Target, a bacterial WYL domain-containing protein: MDTQITDHFADLIALAQTTFEQVDYVTDITPKRAILRFNAKYGSCRVFVTELFSDGLRKYRYYVLRGDWVEAGFDNSPDARAIRLKSGKIGKEHAGEQIPHLHQEDKSKLSLTEEMSFAAFVDWVTANIQPMTH

Starting minibinder, 75 residues: NRKLNFEETVELVKKTKEELKKMPLTAVEIFEIHDPLYDYIKRVADLSDDEMDKIYDEGLAFADELLDLARKRRQ

Here is the predicted structure of the unmutated complex.
Amino acid sequence: MDTQITDHFADLIALAQTTFEQVDYVTDITPKRAILRFNAKYGSCRVFVTELFSDGLRKYRYYVLRGDWVEAGFDNSPDARAIRLKSGKIGKEHAGEQIPHLHQEDKSKLSLTEEMSFAAFVDWVTANIQPMTH
Amino acid sequence: NRKLNFEETVELVKKTKEELKKMPLTAVEIFEIHDPLYDYIKRVADLSDDEMDKIYDEGLAFADELLDLARKRRQ
């Protein structure tokens, strides 16, 4: 058990609860891994968040959806397009590499990012996403 | 009742994936399905942590596949 991860999840949930509505979360912590998953509402948008710690690596997915549309998706999962953008090619030296990136325009646009914290994601959402559209 | 082993779980997931590909799911619905399915598997299967990690990672990759299919259907 890692009390630092537990405190991290608690801080994340607290920030989510002050920023979003109807936060619904689950945690699953074992000796080998820790997962936090939640969904919430931000006006007409739905927000889906995963934080996963396993094998000394941190994986995250932070998505904002409006109905059928992915407004934004920050994640660091291995992605061939992200790898190609960063290194110019995909080879065995880059296979499976975690590269922070952002999906926009219903995942039709991909750009590279710095590693994202949930707090940075919240700042980005409140600055860039209108909660209600008319 | 007896819990599923890894091979039985992989087959369940495979059948579920084939059914989901046939459905006209929205992006919200795709995200809404992943967590309940993962939690269901945790309840009905007796898997190691490594085996559950594989199922979870495959679920994330499959969600990306479904999102791509949904976008193509809107074109």

The site spans several target strands and their neighbouring loops. The strands present basic residues (R33, R37, R46, K59, R61) beside a hydrophobic patch (F48, Y63, L65), while the loops carry D68, D106 and K107. The binder meets this surface mainly with helices 2 and 3.

All structures and binding effects here are computed, not measured. Each design edits the baseline, the best binder so far, and is compared with it.

## Design 1

Q: Up, down or flat: predicted binding after R to L at position 74, in helix 3?

A: Down, so the baseline stays. R74 forms a salt bridge with target D106 and a hydrogen bond to the backbone of target D68. Leucine's side chain can do neither, which may explain why the variant has no reliable pose.

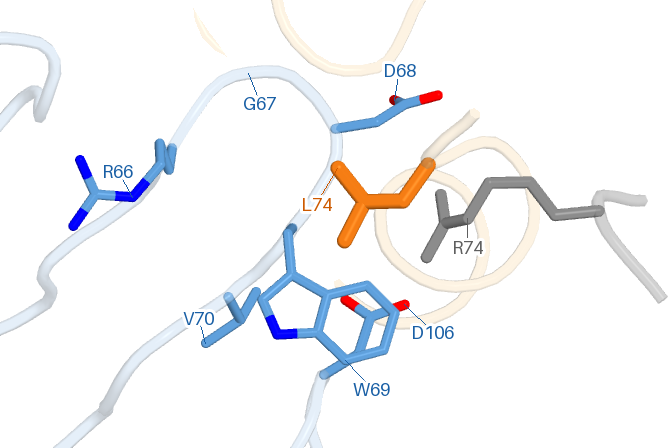
R to L at position 74, overlaid on the baseline pose, with the old side chain gray, the new one orange and target residues, including D68 and D106, blue. Here and below, any dashes link polar atoms that lie close in one sampled model; the text follows the consensus of the predictions, so the two can differ.

## Design 2

Q: Do T to R at position 26 and F to I at position 31 compromise predicted binding?

A: Yes, and both are dropped. Loop residue T26 rests against target D68, and F31 in helix 2 covers target F48, Y63 and L65. Isoleucine may cover that patch less well, but the variant's placement is uncertain and neither edit is tested alone.

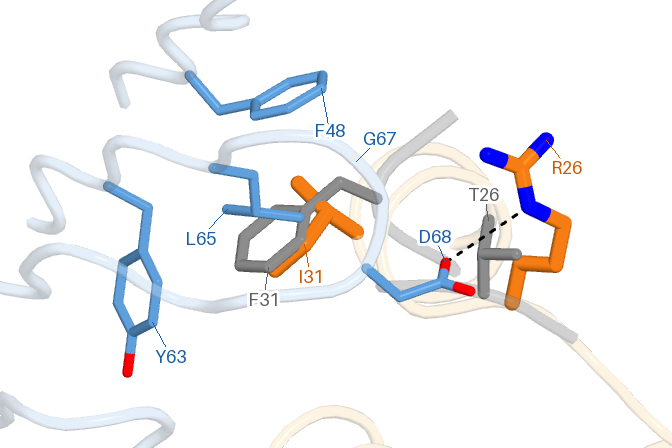
T to R at position 26 and F to I at position 31, with target F48, Y63, L65 and D68.

## Design 3

Q: Should we expect weaker binding with E to I at position 32 and R to Y at position 74?

A: Yes, weaker than the baseline, which stays. The edits remove two salt bridges, from E32 in helix 2 to target R46 and from R74 to target D106. Either loss could matter, and no dependable pose emerges.

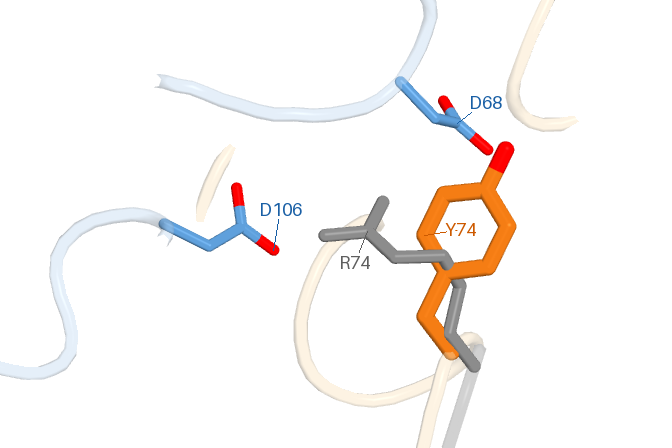
R to Y at position 74, overlaid on the baseline pose beside target D68 and D106.

## Design 4

Q: Is predicted binding up, down or flat after A to R at position 70, in helix 3?

A: Up, and this becomes the baseline. A70 has no lasting contact, whereas R70 forms salt bridges with target D68 and D106 and hydrogen-bonds to the D68 backbone. Linking these acidic loops probably supplies the gain. Binder R74 also shifts its packing from target D68 to W69.

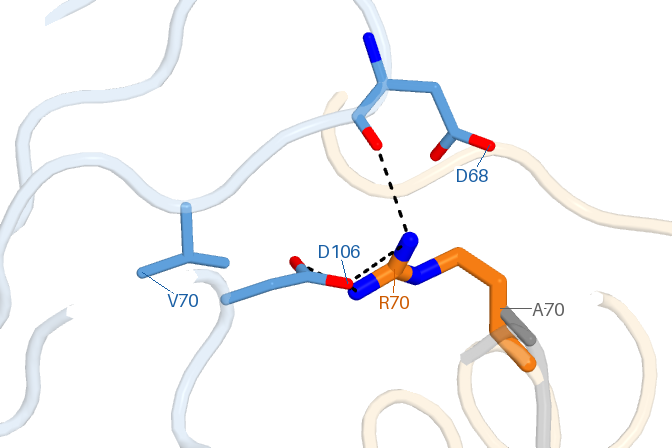
A to R at position 70, with target D68, V70 and D106.

## Design 5

Q: Does L to V at position 60, in helix 3, compromise predicted binding?

A: No, it improves it, and V60 is carried forward. Both side chains lie against target R61, so the contacts do not explain the preference for the smaller one.

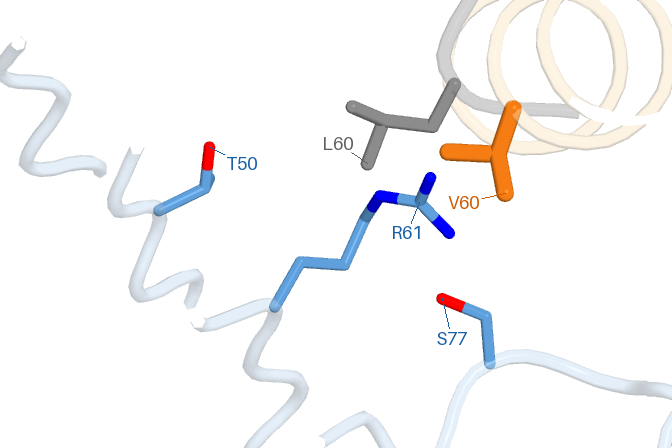
L to V at position 60, with target T50, R61 and S77.

## Design 6

Q: In choosing what to keep, should we expect R to V at position 70 to weaken binding?

A: Yes, by a large margin, so R70 stays. Valine is short and nonpolar, with no way to replace arginine's bonds to target D68 and D106. That may be why the binder can no longer be placed with confidence.

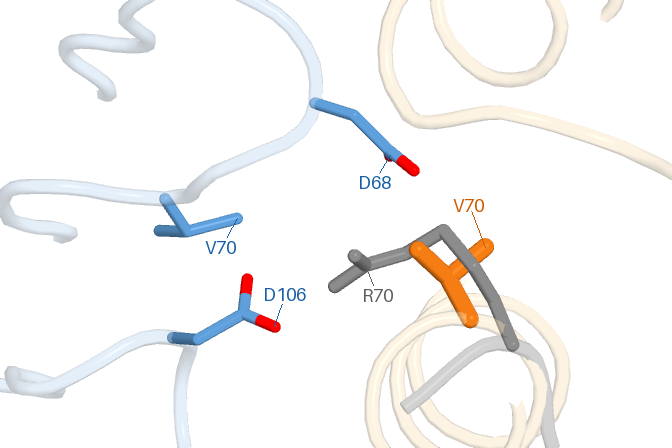
R to V at position 70, overlaid on the baseline pose near target D68, V70 and D106.

## Design 7

Q: Up, down or flat: computed binding after R to Y at position 70?

A: Far down, and the baseline holds. The salt bridges to target D68 and D106 are no longer possible, and the pose is uncertain. A bulky, rigid ring seems a poor fit for these acidic loops.

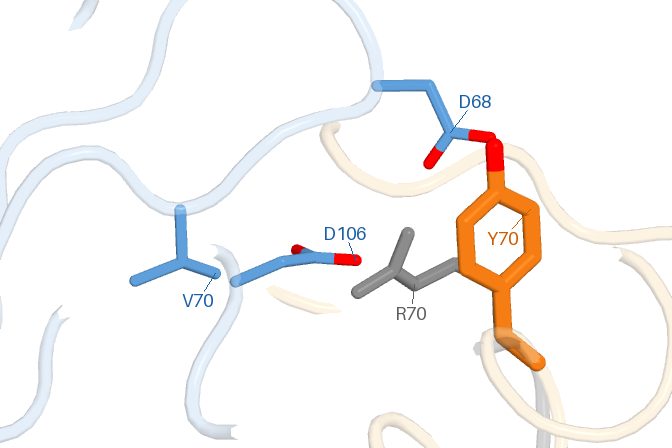
R to Y at position 70, overlaid on the baseline pose near target D68, V70 and D106.

## Design 8

Q: Does K to R at position 42, in helix 2, compromise modelled binding?

A: No, it roughly matches the baseline, which keeps K42. Both side chains form a salt bridge with target D28, and arginine's extra packing there appears to add little.

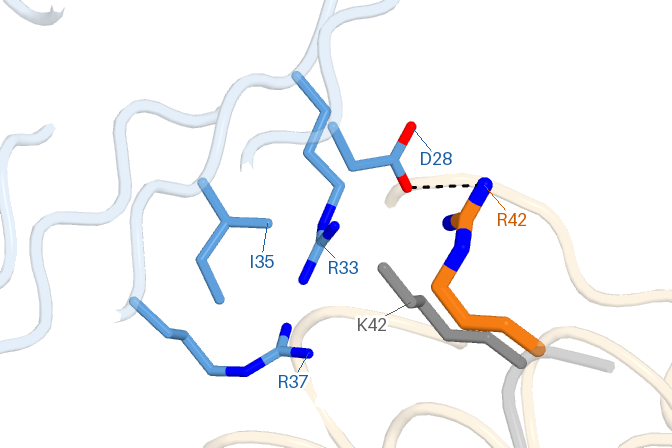
K to R at position 42, with target D28, R33, I35 and R37.

## Design 9

Q: With binder R70 now present, is R to L at position 74 predicted to weaken binding?

A: Yes, greatly, so the edit is dropped. R74 bonds to target D106 and the D68 backbone and leans on target W69, while L74 makes no stable contact. Binder R70 apparently cannot compensate.

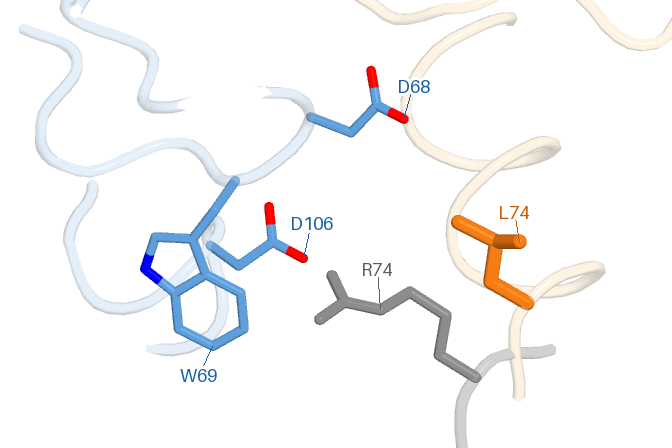
R to L at position 74, with target D68, W69 and D106.

## Design 10

Q: Up, down or flat: predicted binding after A to L at position 63 and R to K at position 74?

A: Up, and both helix 3 edits join the baseline. L63 just grazes target R61, where alanine has no steady contact. K74 keeps the bonds to target D106 and the D68 backbone but loses the packing on target W69. Neither edit can be credited alone.

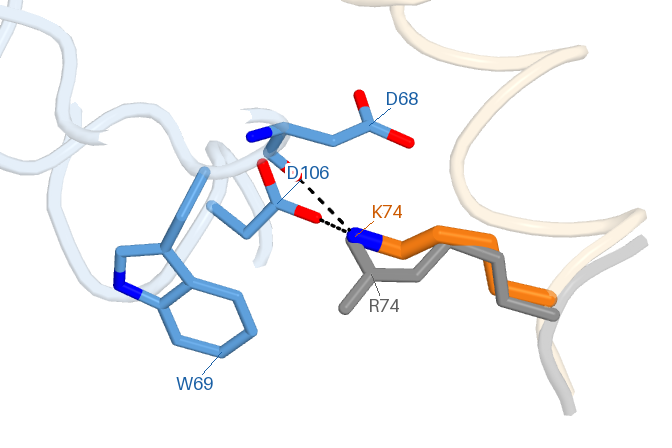
R to K at position 74, with target D68, W69 and D106.

## Design 11

Q: Does R to N at position 71, in helix 3, compromise predicted binding?

A: Yes, so R71 stays. Asparagine preserves the hydrogen bond to the backbone of target D106 but gives up packing against target D106 and S108. Whether that loss causes the drop is unclear.

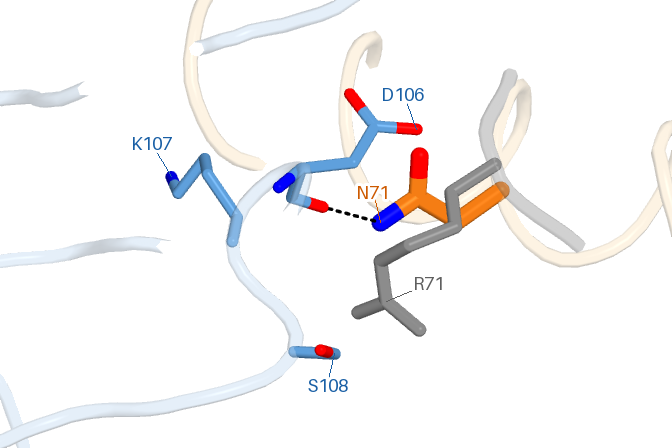
R to N at position 71, with target D106, K107 and S108.

## Design 12

Q: Should we expect worse binding from E to I at position 32 alone?

A: Yes, far worse, and E32 stays. Glutamate pairs with target R46 while resting on target F48. Isoleucine could offer packing but no charge, and it yields no trustworthy pose, suggesting that the salt bridge matters.

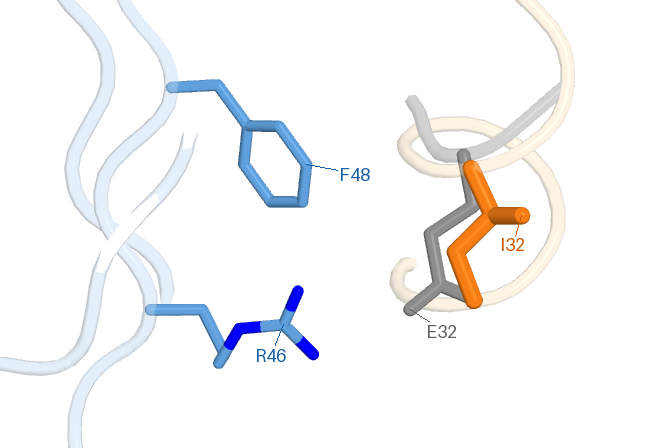
E to I at position 32, overlaid on the baseline pose beside target R46 and F48.

## Design 13

Q: Is modelled binding up, down or flat after R to Y at position 70 and R to S at position 71?

A: Far down, and neither is kept. Y70 touches target D68 without arginine's polar bonds, and S71 loses hold of target D106 and S108. Binder A27 and V28 also lose a hydrogen bond to target D68 and packing on target R46, respectively. Design 7 suggests that tyrosine could account for the fall.

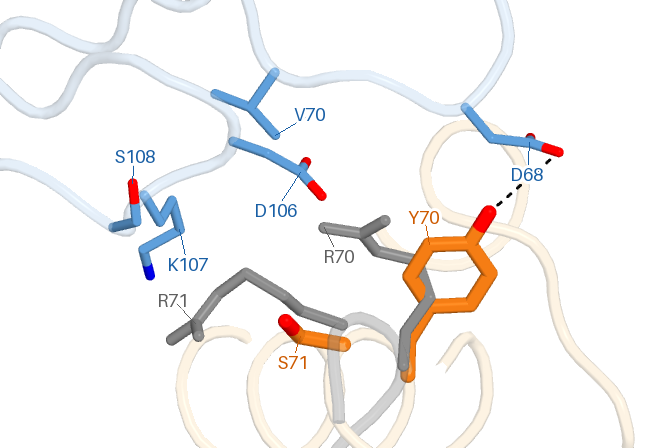
R to Y at position 70 and R to S at position 71, with target D68, D106 and S108.

## Design 14

Q: Do P to A at position 36 and E to L at position 58 compromise predicted binding?

A: No, they improve it and enter the baseline. Neither position holds a target contact before or after, and binder D35 loses its packing on target R37, so contacts do not explain the gain. Removing proline may steady helix 2, or leucine may suit helix 3, but the effects are not separated.

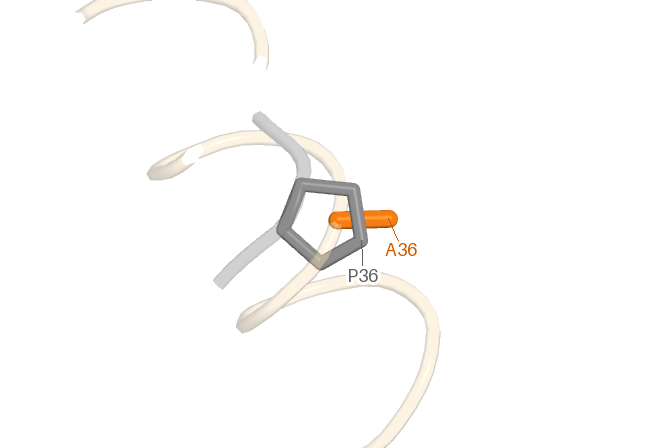
P to A at position 36, with no target residue near enough to draw.

## Design 15

Q: Is the design with R to A at position 71 expected to bind worse than the baseline?

A: No, about the same, and the baseline keeps R71. Alanine loses the contacts with target D106 and S108, while the binder's own D68 gains a salt bridge to target K107, perhaps compensating. Lost packing alone therefore seems not to explain design 11.

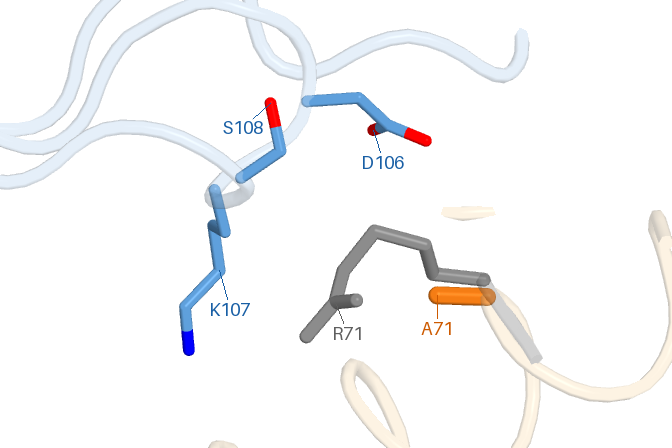
R to A at position 71, with target D106, K107 and S108.

## Design 16

Q: Up, down or flat: predicted binding after D to N at position 35 and R to N at position 70?

A: Flat, so the baseline stands. In helix 2, N35 keeps a backbone hydrogen bond with target R37 but loses the salt bridge. N70 loses both of arginine's salt bridges yet hydrogen-bonds to target D68, against which binder K74 now packs. In this setting, a polar link from position 70 may suffice without a charge.

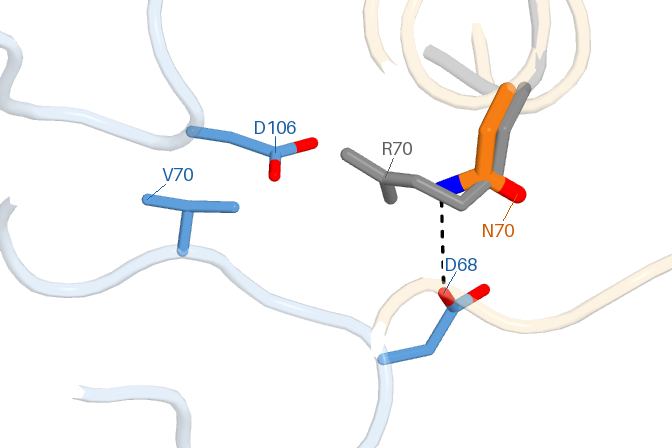
R to N at position 70, with target D68, V70 and D106.

## Design 17

Q: Do A to G at position 45 and L to Q at position 63 compromise computed binding?

A: No, they about match the baseline and are not carried forward. Loop position 45 has no lasting target contact either way. Q63 turns a light touch on target R61 into a hydrogen bond, and binder R71 gains packing on target K107, without evident net benefit.

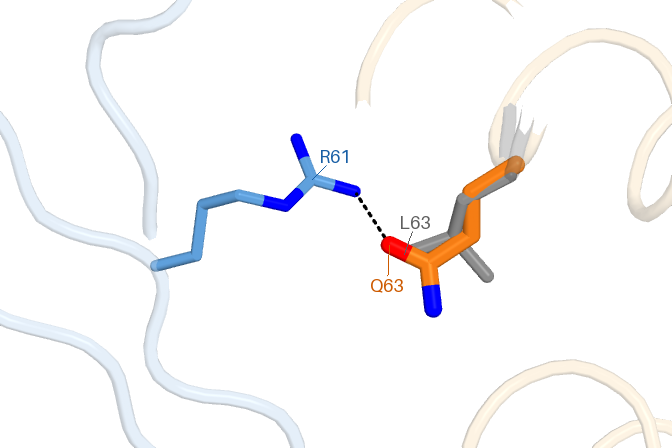
L to Q at position 63, with target R61.

## What the target wants

The best design overall is design 14: NRKLNFEETVELVKKTKEELKKMPLTAVEIFEIHDALYDYIKRVADLSDDEMDKIYDLGVAFLDELLDLRRKRKQ

It carries A36, L58, V60, L63, R70 and K74, and is predicted to bind far better than the start.

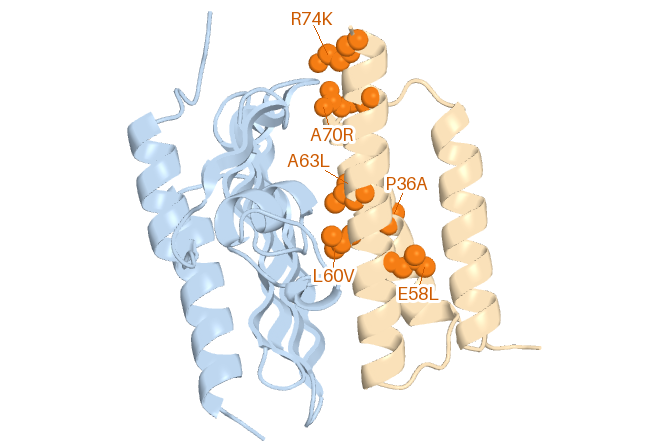
The final complex, with the target pale blue, the binder pale orange and side chains that differ from the start as orange spheres.

The predictions favor hydrogen-bond donors at the end of helix 3, facing target D68 and D106. Binder position 70 suits arginine, with asparagine tolerated in one paired edit, and position 74 suits lysine or arginine. On helix 2, they favor glutamate at 32 opposite target R46, and probably phenylalanine at 31 on the hydrophobic patch.

Valine is preferred to leucine at 60, and A36 with L58 helps without steady target contact. Binder D39, D53, D57 and D64 pair with the target's basic residues, and Y56 lies against target I35, T50, L52 and K59, though no edit tests these positions. There is some latitude for arginine at 42 and alanine at 71.

The predictions argue against valine or tyrosine at 70, leucine at 74, isoleucine at 32 and asparagine at 71. Above all, they favor keeping the polar bonds at binder positions 32, 70 and 74 over replacing them with hydrophobic bulk.